Design review of a nanobody against a bacterial acylphosphatase

The target was a bacterial acylphosphatase.

Target sequence: MLKKQFVVYGIVQGVGFRYFTWKKATEIGLNGIVKNQRDGSVYILAEGSASQIDSFRDWLSHGPPSARVDRVEENDYSGTHSFGLFSVEH

Starting nanobody, numbered sequentially rather than by an antibody scheme: QVQLVESGGGLVQAGGSLRLSCAASGFTLINALVYWYRQAPGKEREWVAAISLLVGRIRYADSVKGRFTISRDNAKNTVYLQMNSLKPEDTAVYYCNVQFFDSSGIHYEYWGQGTQVTVSA

Predicted complex (target, then binder):
């Protein structure tokens, strides 16, 4: 199981991005969270197999039609978050 | 009016069993993500079990695996937590937490009032 964090920049708040991210991550079978950040970006923690993470990364590069994804920063996650089923945080 | 009502808590001896219920009214749990959390005195709230009603996935915290079982009854709009082989360290207030998106993509999160579980040695 891999643990990754993503920060998504662009027009990604107020456009249904968290809903589609939650739905997509849930359909893939990832654990983790999605939340809006104060700077207008979206933060995501994702835990899953390499293939699950690859599928999710590919989707994030475009996002839903209602959003404009300008940049995705991906890093390994080494924190202590207890990963439940994929959920929205605030 | 949206409500979550937990029930089924009580006092039980170690080794015993309880079944908690989380009954929803004012909305349907069909696509919801449901968590059971617990909070012991002086400790932070922690999740113990979760079910995605959209895709049917279930997870348990390590401390309860093999002892607790989460399940649902769609006809009653209710999620259950069956707690077997209870230990004194399971003593806590147990909370139901429900998250979902409506048809417009708006996110909702609801908490129940909590139900006390006390496990005596």

Every structure and binding outcome here was computed, and none came from an experiment.

The first candidate changed Ser52 to Ile in CDR2 and was a poorer predicted binder than the starting design, which remained the parent. The serine had only grazed the target's Thr26 and Leu85. Isoleucine packed against both, but the binder's Val55 lost its contact with Thr26, suggesting that the added bulk displaced a neighbour.

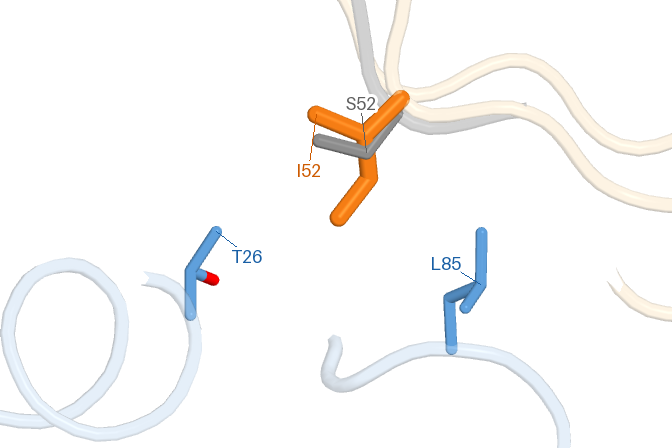
Ser52 to Ile near target Thr26 and Leu85, with the old side chain in gray, the new one in orange and target residues in blue. Dashes in these pictures mark polar contacts in a single prediction; the text follows the consensus of the predictions, so the two can differ.

Changing Tyr35 to Gly in CDR1 together with Arg57 to Phe in CDR2 left predicted binding about the same, and the parent was kept. Tyr35 had hydrogen-bonded to the backbone of target Leu85, and Arg57 to target Asn31 and the backbone of Gly29 and Leu30. These bonds disappeared and the pose shifted: Phe57 lay against target Thr26, and the binder's Tyr37 took over the bond to Leu85. The new contacts may have offset the losses.

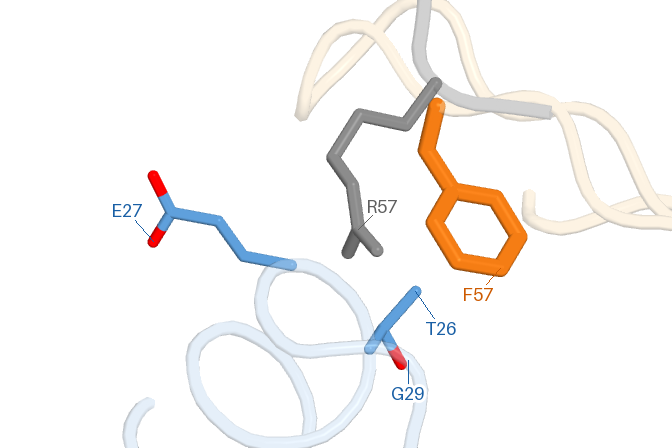
Arg57 to Phe near target Thr26, Glu27 and Gly29, with the old binder laid onto the new pose.

Ile51 to Leu in CDR2 and His107 to Phe in CDR3 together gave a better predicted binder, which became the parent. Either side chain at position 51 merely brushed target Leu85. Phe107 kept the histidine's contact with target Val88 and exchanged its hydrogen bond to His90 for packing, while the binder's Arg59 gained a bond to the backbone of target Gly84. A nonpolar ring plausibly suited this patch, although neither replacement was tried alone.

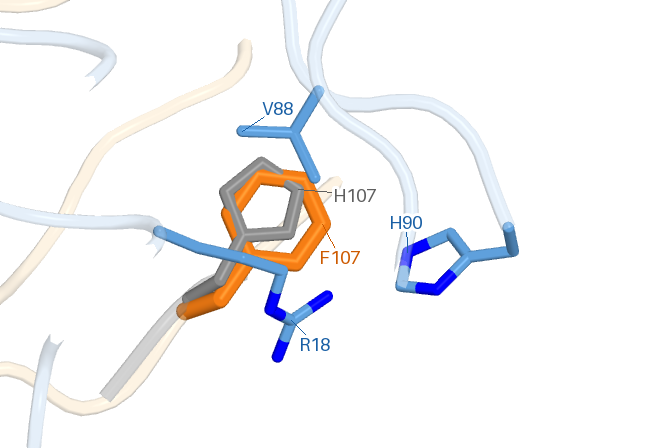
His107 to Phe beside target Arg18, Val88 and His90.

A poorer predicted binder came from changing Leu33 to Ser in CDR1. Leucine had rested on the target's Leu85 and Ser87, whereas the small, polar serine scarcely reached Leu85 or Trp22. The binder's Arg57 also lost its bond to target Leu30, and Arg59 its salt bridge with target Glu47, so the leucine may have helped to seat CDR2.

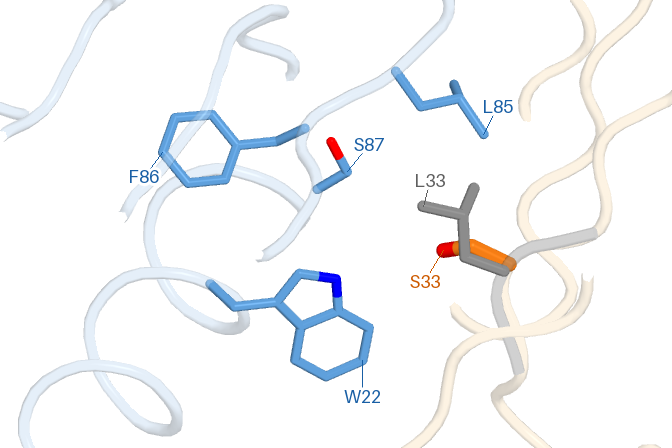
Leu33 to Ser with target Trp22, Leu85, Phe86 and Ser87.

Replacing Leu33 with Glu also made a poorer predicted binder. Glutamate hydrogen-bonded to target Trp22 and packed against it and Leu85, but no longer against Ser87. Elsewhere, the binder's Gln99 lost its bond to the backbone of target Val88. The new bond probably did not repay the cost of placing a charge among hydrophobic side chains.

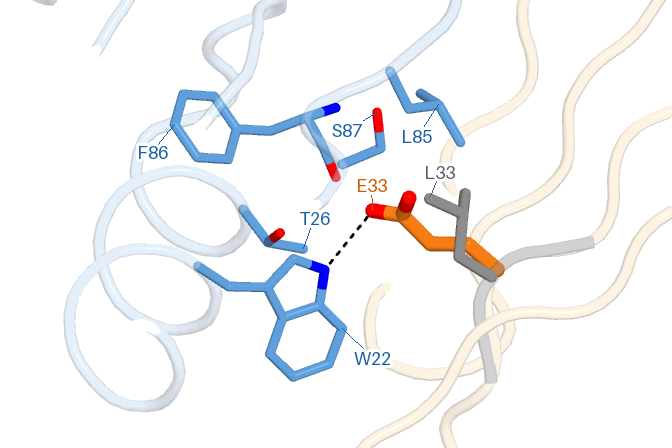
Leu33 to Glu among target Trp22, Thr26, Leu85, Phe86 and Ser87.

The next candidate combined Asn31 to Ile in the binder's CDR1 with Phe107 to Trp and was a poorer predicted binder. The asparagine had skimmed target Trp22, and isoleucine found no lasting contact. Trp107 stayed on target Val88 but packed against Trp22 in place of His90, and Gln99 again lost its bond to the target backbone. The larger ring may have fitted less well, but its effect could not be separated from that of Ile31.

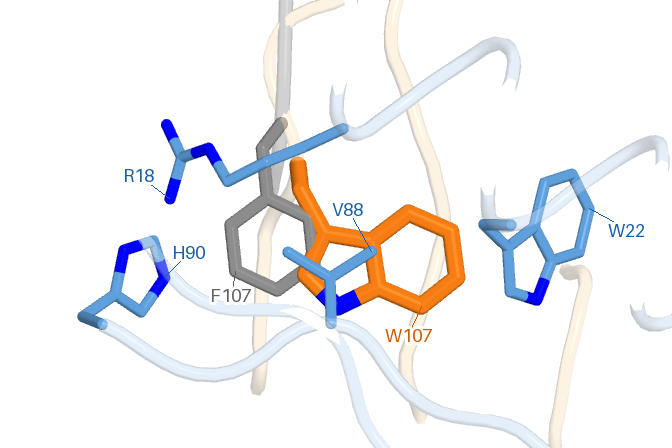
Phe107 to Trp near target Arg18, Trp22, Val88 and His90.

With Leu33 to Tyr and Arg59 to Tyr, the nanobody was a much poorer predicted binder. In the parent, Leu33 packed against target Leu85 and Ser87, while Arg59 in CDR2 paired with target Glu47 and bonded to the backbone of Phe83 and Gly84. The candidate could not be placed reliably on the target, so there were no new contacts to explain the drop.

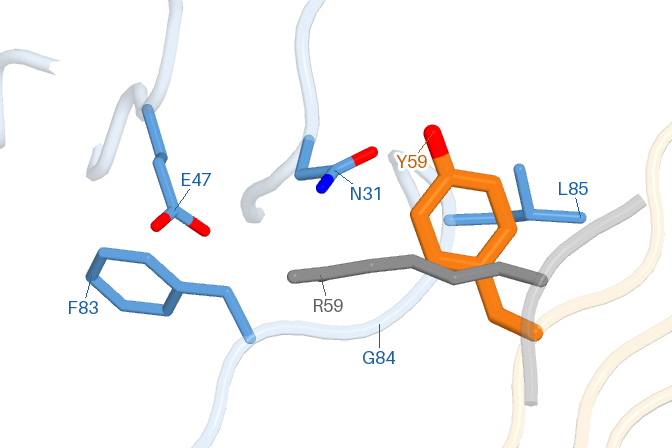
Arg59 to Tyr with target Asn31, Glu47, Phe83, Gly84 and Leu85.

Pairing Leu33 to Met with Ser52 to Phe likewise produced a far poorer predicted binder, again without a trustworthy pose. Both original residues lay near target Leu85, so a longer chain and a large ring may have crowded that spot. This would agree with the result for Ile52, but it remained a guess.

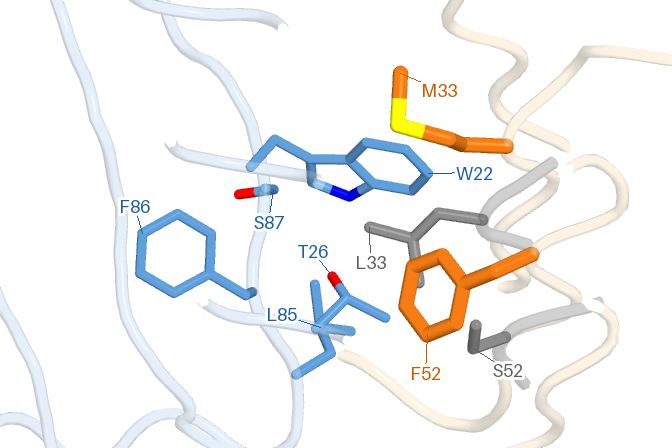
Leu33 to Met and Ser52 to Phe with target Trp22, Thr26, Leu85, Phe86 and Ser87.

Phe107 to Ala yielded a poorer predicted binder. The ring had covered target Val88 and His90, whereas alanine made only glancing contact with His90. No other contacts were lost, which supported the view that the ring's packing was itself useful.

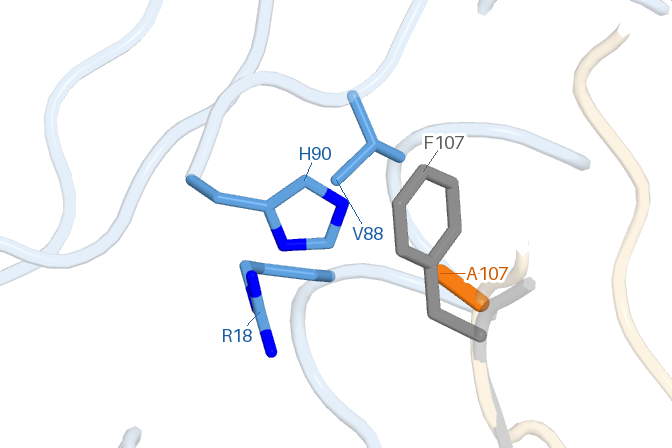
Phe107 to Ala beside target Arg18, Val88 and His90.

When Arg59 was changed to Phe, the result was a poorer predicted binder. The ring still lay on target Gly84 and Leu85, but could not reproduce the salt bridge with Glu47 or the backbone bonds to Phe83 and Gly84. Gains elsewhere, including a hydrogen bond from the binder's Glu109 to target His90, apparently did not make up for the arginine's polar contacts.

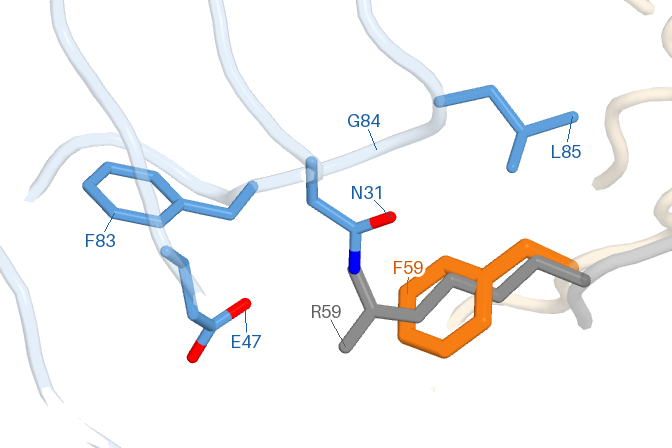
Arg59 to Phe among target Asn31, Glu47, Phe83, Gly84 and Leu85.

Gly105 to Tyr in CDR3 made a better predicted binder and was carried forward. Glycine had hardly reached target Tyr19, but tyrosine packed against Gly16, Tyr19 and Phe20. The gain most likely came from covering an aromatic patch on the target without giving up existing contacts.

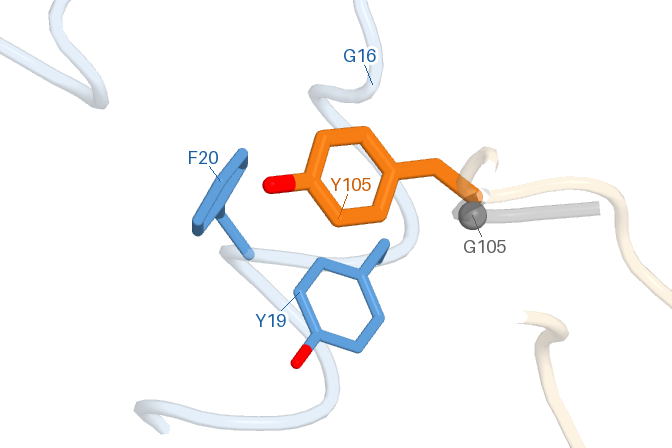
Gly105 to Tyr near target Gly16, Tyr19 and Phe20.

On this new parent, Leu33 to Phe gave a much poorer predicted binder. The ring kept the contact with target Leu85, dropped Ser87 and added Trp22, Thr26 and Phe86. The contacts alone did not explain so large a loss, though a rigid ring may have fitted badly in a space that suited leucine.

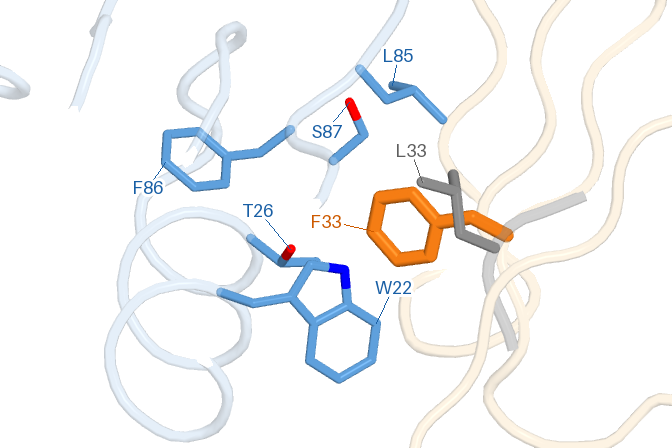
Leu33 to Phe among target Trp22, Thr26, Leu85, Phe86 and Ser87.

The candidate carrying Tyr35 to Phe was a far poorer predicted binder. Without its hydroxyl, the ring lost the bond to the backbone of target Leu85 and packed against Ser87 as well as Gly84. The binder's Leu33 moved from target Leu85 to Trp22, and Arg59 lost its salt bridge with target Glu47. Keeping the bulky ring without its polar anchor may have disturbed these neighbours.

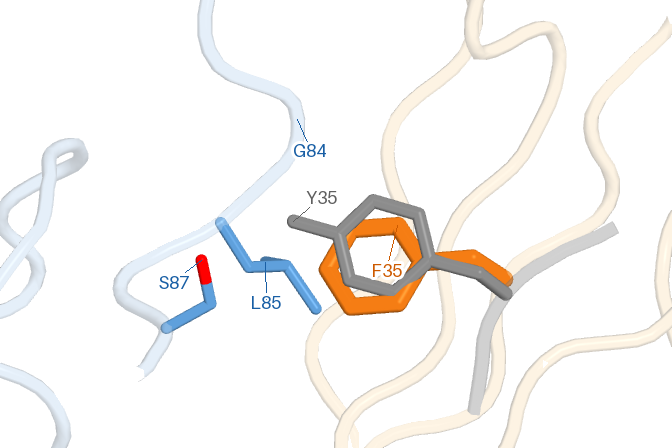
Tyr35 to Phe beside target Gly84, Leu85 and Ser87.

Changing Leu33 to Ile led to a poorer predicted binder. Isoleucine preserved the packing against target Leu85 and Ser87 and added Trp22, so the contacts offered no clear reason. Branching closer to the backbone may have been a less comfortable shape here.

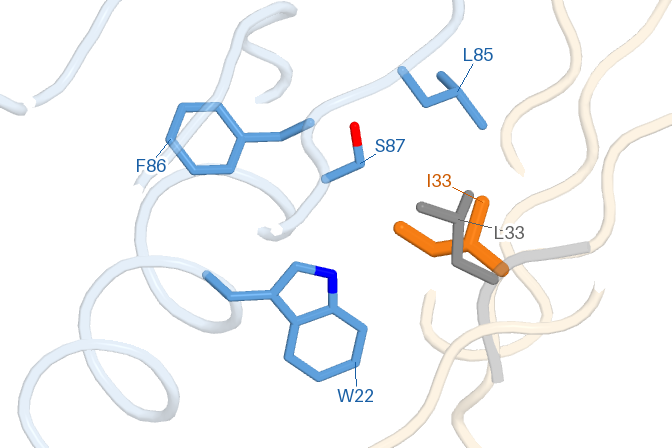
Leu33 to Ile with target Trp22, Leu85, Phe86 and Ser87.

Leu54 to Phe in CDR2, combined with Phe101 to Tyr in CDR3, gave a much poorer predicted binder. Phe54 extended the leucine's contacts with target Trp22 and Thr26 along the helix to Lys23 and Glu27. Tyr101 retained target Tyr19, Trp22 and Val88 but lost Arg18. The binder's Arg59 and Gln99 also lost their bonds to the backbone of target Gly84 and Val88, respectively. Either larger side chain could have been responsible.

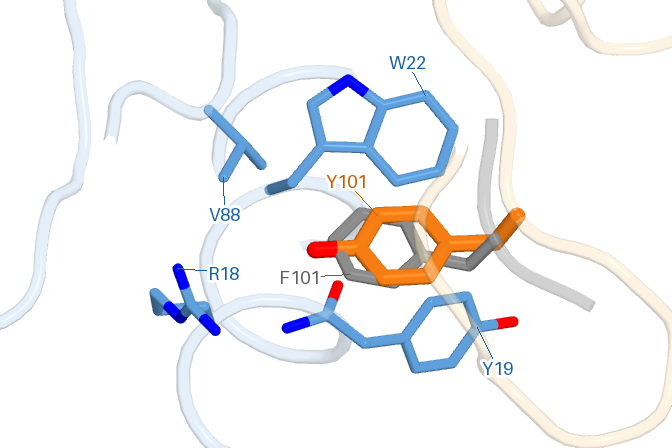
Phe101 to Tyr near target Arg18, Tyr19, Trp22 and Val88.

Tyr35 to Ile produced a better predicted binder and was retained. Isoleucine made no persistent contact with the target, giving up the tyrosine's packing against Gly84 and its bond to Leu85, and the binder's Arg59 lost its bond to target Gly84. However, the binder's Trp47, Ala50 and Gln99 gained packing against target Ser82, Gly84 and Val88, respectively. Removing the ring may have let the surrounding surface settle closer. That would fit both the failure of Phe35 and the tolerance of Gly35 in a paired replacement.

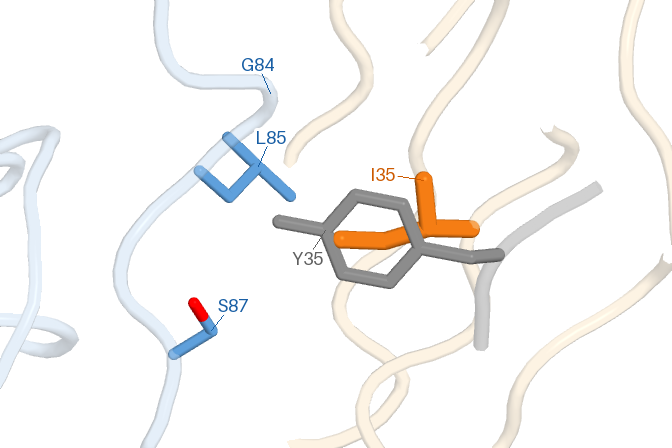
Tyr35 to Ile beside target Gly84, Leu85 and Ser87.

This candidate was the best overall, carrying Tyr35 to Ile, Ile51 to Leu, Gly105 to Tyr and His107 to Phe. It was a far better predicted binder than the starting design, and its interface was modelled with confidence.

Final sequence: QVQLVESGGGLVQAGGSLRLSCAASGFTLINALVIWYRQAPGKEREWVAALSLLVGRIRYADSVKGRFTISRDNAKNTVYLQMNSLKPEDTAVYYCNVQFFDSSYIFYEYWGQGTQVTVSA

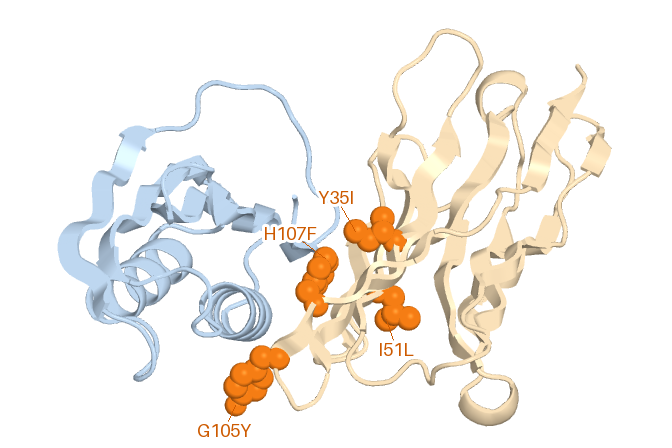
The final complex, with the target in pale blue, the binder in pale orange and side chains that differ from the start as orange spheres.

The predictions favored a binder that covered both the target helix spanning Arg18 to Glu27 and the stretch from Ser82 to His90. In CDR3 they favored aromatic side chains: Phe101 against target Arg18, Tyr19, Trp22 and Val88, Tyr105 against target Tyr19 and Phe20, and Phe107 against target Val88 and His90. Near target Leu85 they preferred leucine at binder position 33 over every alternative tried, and arginine at 59, which could reach both Glu47 and the target backbone. The binder's Trp47, Ala50, Leu54 and Val55 supplied further packing, and Arg57, Gln99 and Glu109 supplied hydrogen bonds, though none of these was tested alone.

The predictions also favored keeping binder position 52 small and using isoleucine rather than a ring at 35. They argued against a polar, charged or aromatic residue at 33, removing the ring at 107, and enlarging 54 and 101 together. Added bulk did best at position 105, where it reached new target surface and left the established contacts intact.